Scientist: What surface does the binder cover on this target, a LysR family transcriptional regulator from Planctomycetota?

Colleague: An exposed strand and the helix beside it. The binder, a 79-residue minibinder, pairs its second strand with the target's strand and rests its own helix against the target's.

Scientist: Here is the target: MAHRKHRGPRSRARLTPRVKVWLEVNGRYGFGFGIAEILRAVEQAGSIKQAAGDLGKSYRYVWSRIKEAEDAIGQSLVETQVGGQGTQRSFLTETARRFVAEFLAMRGRMLEVMEKEFAKRFAPAGTV

And here is the starting binder: DKTKKLRAKIEINDPDGTVSLIIEVWLEIEDDDEDREPERRRLFAIALAIVKAVGLGDDKDYRISFVDDDDDDEDDDDD

In silico complex, binder last:
Amino acid sequence: MAHRKHRGPRSRARLTPRVKVWLEVNGRYGFGFGIAEILRAVEQAGSIKQAAGDLGKSYRYVWSRIKEAEDAIGQSLVETQVGGQGTQRSFLTETARRFVAEFLAMRGRMLEVMEKEFAKRFAPAGTV
Amino acid sequence: DKTKKLRAKIEINDPDGTVSLIIEVWLEIEDDDEDREPERRRLFAIALAIVKAVGLGDDKDYRISFVDDDDDDEDDDDD
């Protein structure tokens, strides 16, 4: 271990800070940014198929991610109603809307804190 | 990708351990062989600031740990 103490900011020319947050339920991935973005796309598009297109993903990928999250959480996140012939609409459950809103707000707060703390501790004091 | 990662993991658990909030904070660093203790200490301070900002104020336990090795797999498909 080096005995040097960092007494001031360090150059950040070669450092990129990152943060990632997610929820696990019983040790399994339950809810994170990827599923939150999928759910927002479903809410905006009104269908899983269109949401997958908007995200640049296959329908099966998006569907599988939703089902895995629902299985881990033990609650429905997306409901699909079949109307007339071949008409399907998908919408978020109350649970999903709350998870998306609260998760994204928390993640935004963490990003803000990380950015502020990184800048405080790794200031661009000079080009070296 | 030859970028190395210096990673801290924060686990915040409900009292019965059913739900956990997992936060990883890391620095992507160009490969070098120098001692990274100053960066590790600063990363720990960032992790602690994040924990405090989450507002644990209650009976939730948390733990901060480090991945002291080099890069891990790229199975990060959810963030």
């Amino acid at each position: 271990m080096a005995h040097r103490k960092h007494r001031g900011p360090r150059s950040r020319a070669r450092l990129t800070p990152r943060v990632k947050v997610w929820l696990e339920v019983n040790g399994r991935y339950g809810f994170g940014f990827g599923i939150a973005e999928i759910l927002r796309a479903v809410e905006q598009a009104g269908s899983i198929k269109q949401a997958a297109g908007d995200l640049g993903k296959s329908y099966r990928y998006v569907w599988s991610r939703i089902k895995e999250a629902e299985d881990a959480i033990g609650q429905s996140l997306v409901e699909t109603q079949v109307g007339g012939q071949g008409t399907q609409r998908s919408f978020l459950t109350e649970t999903a809307r709350r998870f998306v809103a609260e998760f994204l707000a928390m993640r935004g707060r963490m990003l803000e804190v990380m950015e502020k703390e990184f800048a405080k501790r790794f200031a661009p004091a000079g080009t070296v | 990708d030859k970028t190395k990662k210096l990673r801290a993991k924060i686990e915040i658990n409900d009292p019965d351990g059913t739900v956990s909030l997992i936060i990883e904070v890391w620095l992507e660093i160009e490969d070098d062989d120098e001692d990274r203790e100053p960066e590790r200490r600063r990363l720990f301070a960032i992790a602690l600031a994040i924990v405090k900002a989450v507002g644990l104020g209650d009976d939730k336990d948390y733990r901060i740990s480090f991945v002291d090795d080099d890069d891990d797999d790229e199975d990060d498909d959810d963030d």

What are the comparisons based on?

Colleague: Structures and outcomes alike are computed by a prediction model, with nothing measured in an assay. Each round mutates the working design, the best binder so far, and is compared with it.

Scientist: Start with D76A, in the binder's acidic tail.

Colleague: D76 lies against target K20 and forms a salt bridge with it. The model finds the mutant about as likely to bind. Alanine makes no lasting contact, so that bridge seems dispensable, and the starting design stays.

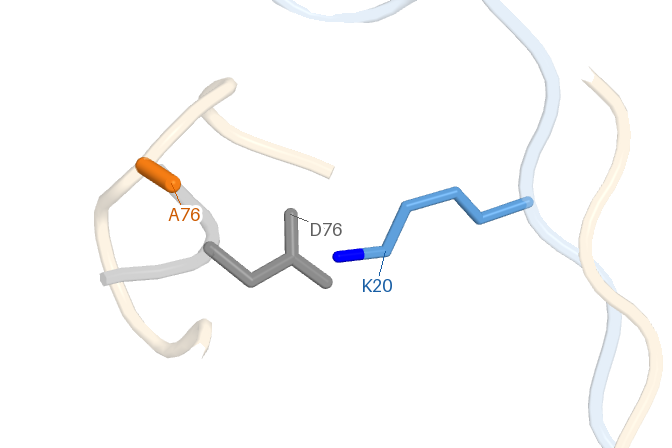
D76A beside target K20, with the old side chain in gray, the new one in orange and target residues in blue. The close-ups each come from a single predicted structure, whose polar contacts are dashed; the text counts only contacts that most of the models share.

Scientist: What about V19I?

Colleague: V19, on the pairing strand, only grazes target L23 and E24. The predicted chance of binding holds steady. Isoleucine grazes the same pair, its extra carbon apparently finding nothing to fill, and it isn't kept.

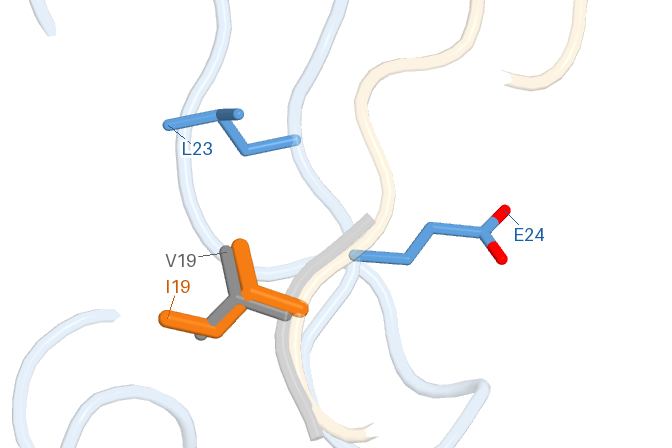
V19I with target L23 and E24.

Scientist: And T18V/R42N?

Colleague: T18, in a loop, makes a backbone hydrogen bond to target N26. R42, on the helix, lies against target R10, R121 and F122, close to R10's like charge. By the model, binding is about as likely, so neither is retained. Valine keeps the backbone bond, while asparagine leaves R10 but still touches the other two. Any relief from repulsion may be offset by lost packing.

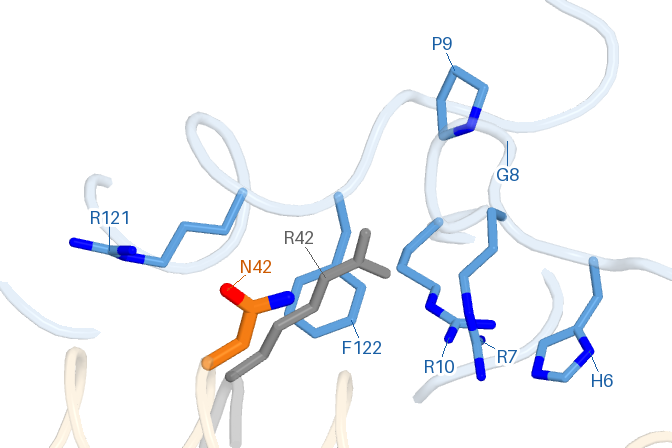
R42N with target H6 through R10, R121 and F122.

Scientist: What does A45E do?

Colleague: A45, on the helix, touches target R121. The prediction scarcely moves, and alanine stays. Glutamate adds a salt bridge to R121, and binder D78 picks up target F33, but an exposed charge pair may gain little over contact with water.

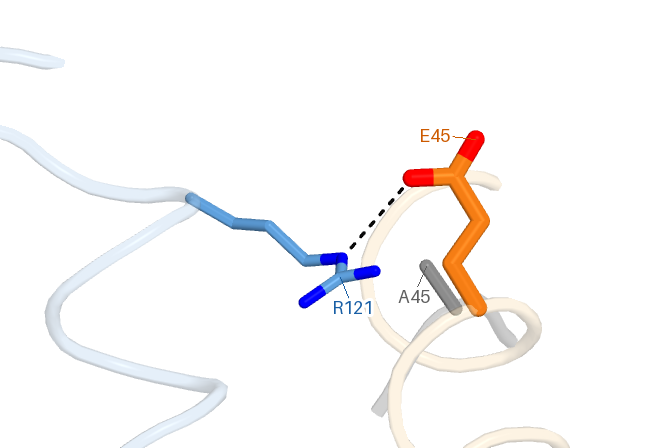
A45E beside target R121.

Scientist: How about P38H/I46N?

Colleague: Both are on the helix. P38 brushes target R10, while I46 nestles against target M114, E117 and F118. This version is far less likely to bind, by the model, and is discarded. Histidine has no steady partner, asparagine keeps only E117, and binder L21 and R42 each lose a contact. A polar amide on a hydrophobic patch is the likely cause, though the mutations aren't separated.

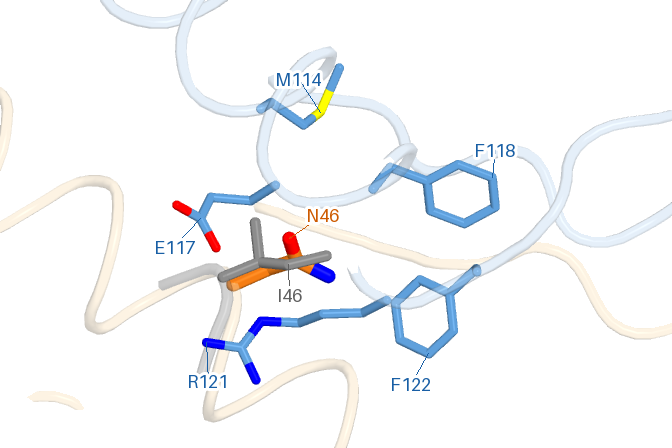
I46N with target M114, E117, F118, R121 and F122.

Scientist: And E39I, on the same helix?

Colleague: E39 has only marginal contact with target R10 and F122. The modelled likelihood of binding is essentially unchanged. Isoleucine settles against F122, and binder E30 gains a backbone bond to target R14, but the contacts don't explain why this brings no benefit. E39 remains.

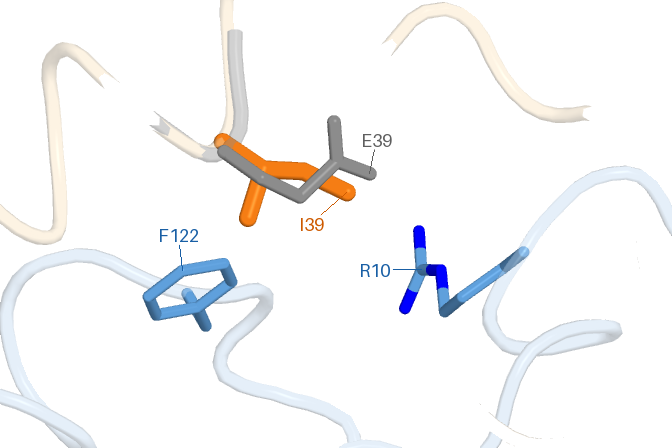
E39I with target R10 and F122.

Scientist: What happens with E24L?

Colleague: Binder E24, in the pairing strand, bonds to the backbone of target K20 and lies against target W22. The model makes the mutant more likely to bind, and it becomes the working design. Leucine has the same partners, so the gain presumably comes from a nonpolar side chain suiting the tryptophan ring better than a carboxylate does.

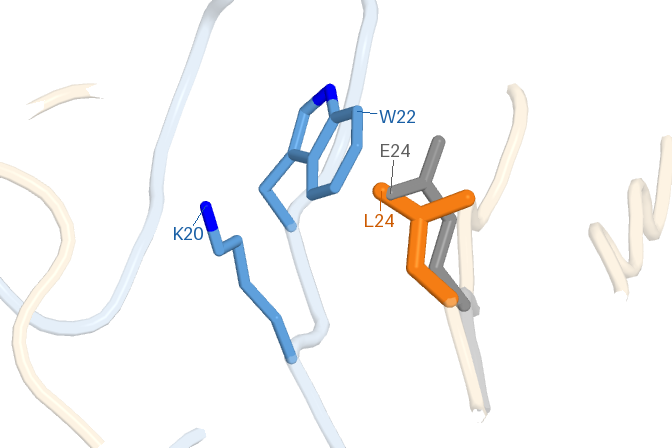
E24L with target K20 and W22.

Scientist: Then R36S/D76E?

Colleague: Both sit in loops. R36 skims target A13, and D76 now skims target G34 and R65. Binding becomes more likely, by the model, so both join E24L in the working design. Serine hydrogen-bonds to target R10, while E76 only brushes R65. Binder V25 gains target M114 and I29 gains target R10, though I46 loses target F118 and K4 nears R10's like charge. Removing an arginine may let the loop approach this basic stretch, but neither mutation can be credited alone.

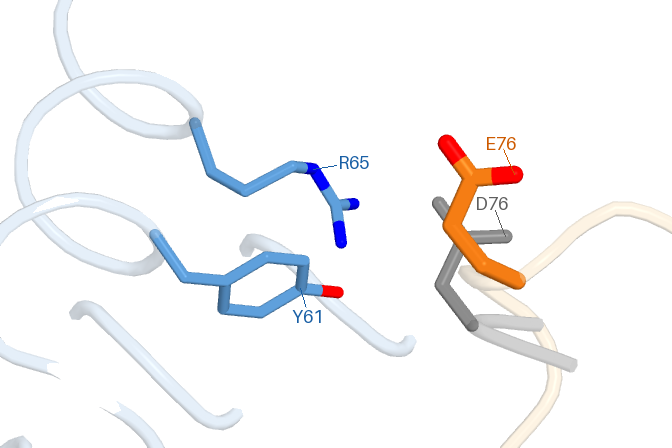
D76E with target Y61 and R65.

Scientist: What of I22V/E30R, both in the pairing strand?

Colleague: I22 bonds to the backbone of target W22 and contacts target W22 and E24. E30 makes a backbone bond and a salt bridge with target R14. The predicted chance of binding falls sharply, and the pair is dropped. Valine keeps its contacts, but R30 loses R14 and sits near target R7, while binder E28 loses its backbone bond to target T16. Despite new contacts at binder E39 and I46, the charge reversal plausibly loosens this end of the strand, though valine could contribute.

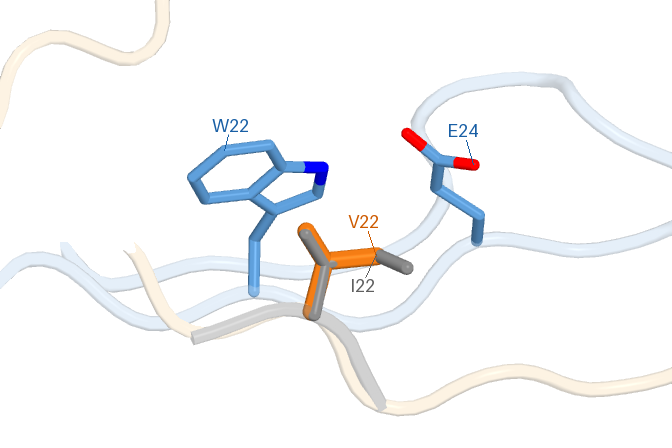
I22V with target W22 and E24.

Scientist: And I23V?

Colleague: I23, on that strand, rests on target V21 and M110. The model sees no real difference in the likelihood of binding. Valine reaches both, with some reshuffling of nearby packing, so a slightly smaller hydrophobic residue seems adequate. Isoleucine stays.

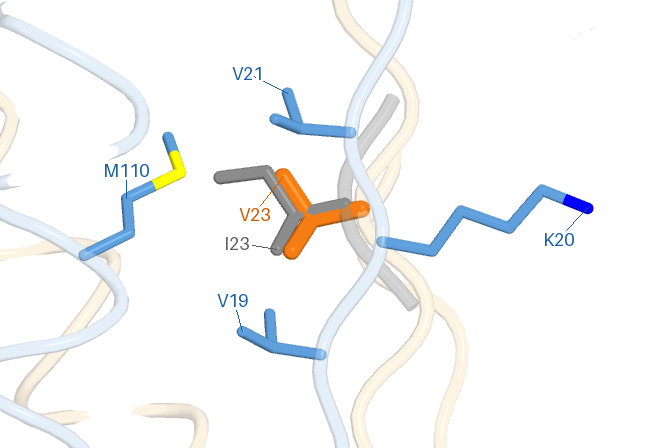
I23V with target V19, K20, V21 and M110.

Scientist: What comes of L24F/D79S?

Colleague: L24 has its backbone bond to target K20 and lies on target W22, while D79, at the tail's tip, brushes target F33 and E37. The result is as likely to bind as before, by the model, and isn't adopted. Phenylalanine keeps leucine's contacts and also packs against K20, while serine has no stable partner. Either nonpolar residue appears to suit position 24.

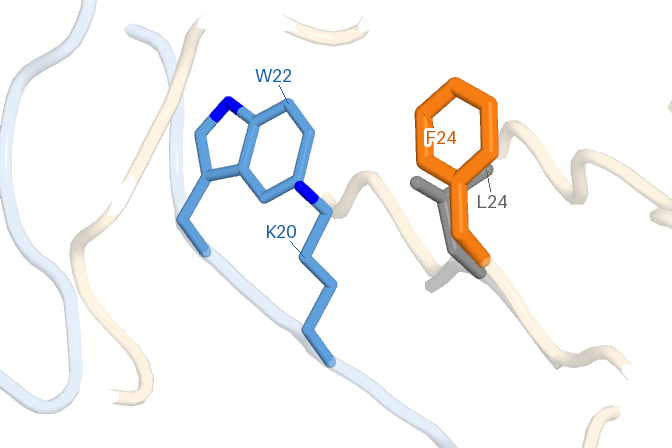
L24F with target K20 and W22.

Scientist: How does W26Y fare?

Colleague: W26, in the pairing strand, bonds to the backbone of target R18 and spreads over target R18, V19 and K20. Predicted binding stays level, so tryptophan remains. Tyrosine loses V19, and binder L21 loses target V21, but the smaller ring still covers the two long basic side chains, which may be enough.

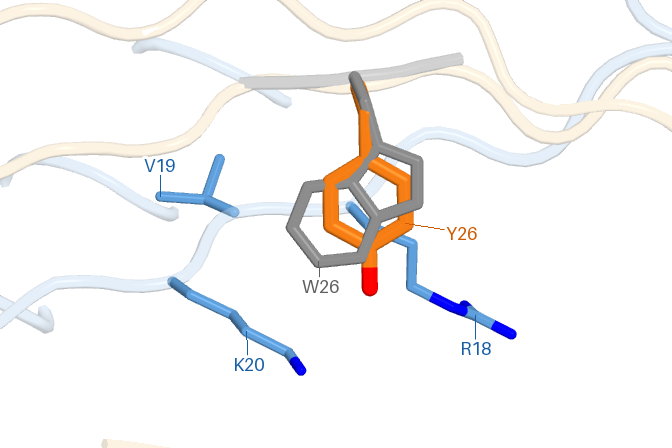
W26Y with target R18, V19 and K20.

Scientist: And D72Y, in the tail?

Colleague: D72 hardly reaches target W22. The model rates binding about equally likely. Tyrosine hardly reaches it either, perhaps because the tail is too mobile to hold a ring there, and it is set aside.

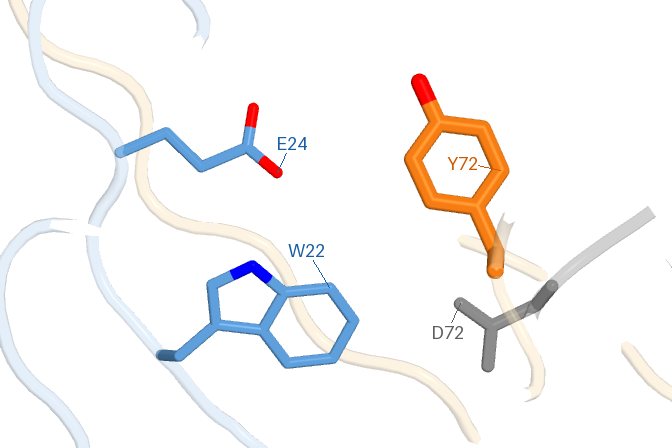
D72Y with target W22 and E24.

Scientist: What about D32N/E34D, in the loop after the strand?

Colleague: D32 forms salt bridges with target R10 and R14. E34 lies against target R7, pairs with its charge, and makes a backbone hydrogen bond with target R10. The mutant is less likely to bind, by the model, so both originals stay. Neither new residue holds a contact, and binder E28 slips from target T16 and R18. One mutation removes charge and the other shortens reach, and either could release the arginines.

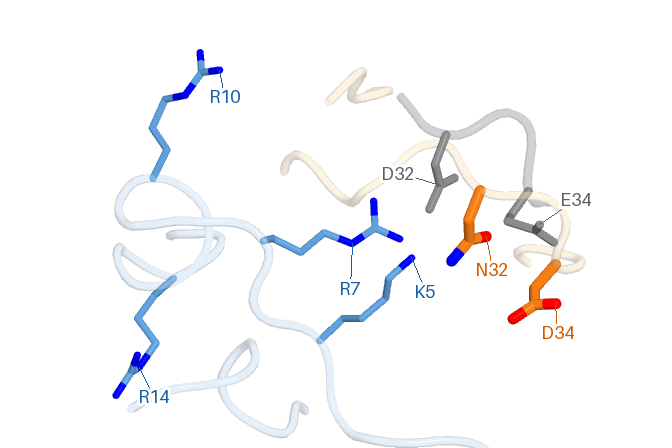
D32N/E34D with target K5, R7, R10 and R14.

Scientist: And D78E?

Colleague: D78, in the tail, lightly touches target K20 and F33. The odds of binding look much the same to the model. Glutamate reaches far enough to lie against K20, apparently to little effect, and isn't carried forward.

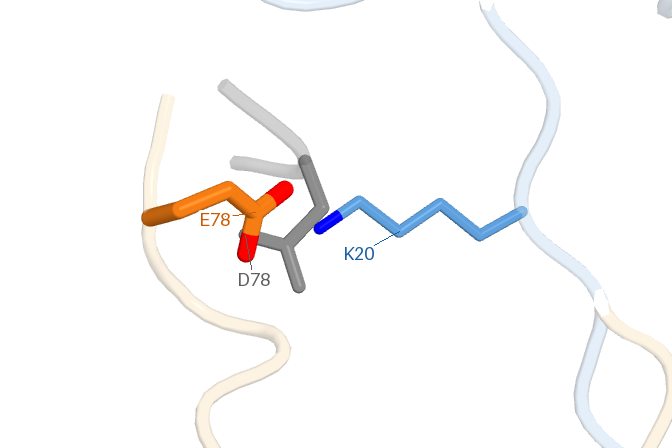
D78E beside target K20, with the old binder laid onto the new pose.

Scientist: What does L27W/E34W give?

Colleague: L27, on the strand, sits against target P17, F118 and F122, and E34 holds target R7 and R10. The model judges binding less likely, and the working design stands. W27 adds target L15, but W34 trades both arginines for target P9, and binder E28 again loses target T16 and R18. Both replacements of E34 lose R7, which suggests the glutamate matters, although each comes with another mutation and W27 may crowd its site.

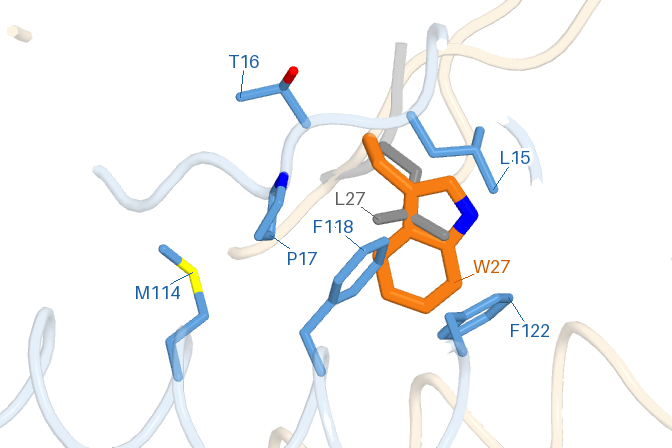
L27W with target L15, T16, P17, M114, F118 and F122.

Scientist: And E28Q?

Colleague: E28, on the strand, bonds to the backbone of target T16 and forms a salt bridge with target R18. The modelled chance of binding is about the same, and glutamate stays. Glutamine keeps the backbone bond but leaves R18, and binder E30 loses its salt bridge to target R14. Strand pairing here may matter more than those bridges.

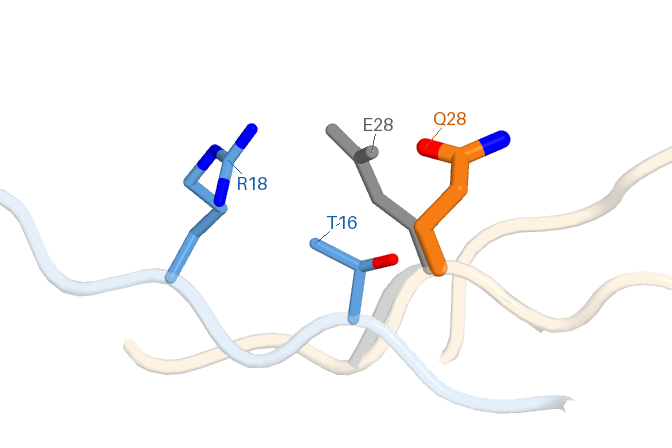
E28Q with target T16 and R18.

Scientist: Which design comes out best overall?

Colleague: The one carrying E24L/R36S/D76E. Its interface is confidently predicted, and by the model it is more likely to bind than the start.

Its sequence is: DKTKKLRAKIEINDPDGTVSLIILVWLEIEDDDEDSEPERRRLFAIALAIVKAVGLGDDKDYRISFVDDDDDDEDEDDD

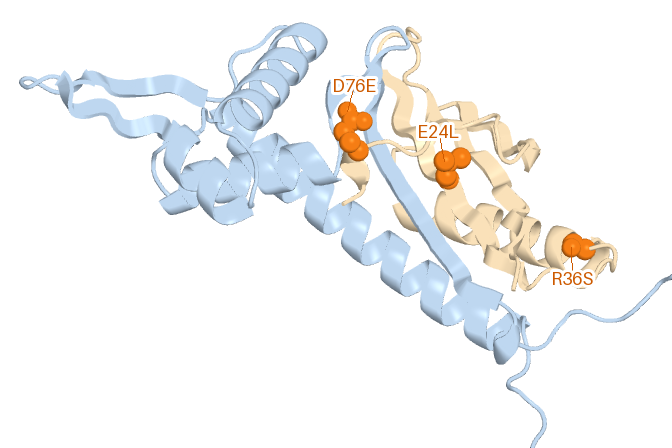
The final complex, with the target pale blue, the binder pale orange and side chains that differ from the start as orange spheres.

Scientist: So what does this target want from a binder?

Colleague: The predictions favor a strand paired along target R14 to E24, with a nonpolar residue at binder position 24 over target W22, the only gain traced to one mutation. An aromatic ring at binder 26 covers target R18 and K20. Hydrophobic binder residues at 21, 23, 25, 27, 46, 50 and 54 meet the patch around target V21, M106, M110, M114 and F118.

Near target R7, R10 and R14, they favor acidic binder residues at 30, 32 and 34, and possibly a small polar one at 36. They argue against a polar residue at binder 46, a positive charge at 30, and a shorter or bulky replacement at 34, though all of that rests on paired mutations. Extra contacts in the tail or an added exposed salt bridge bring little predicted benefit.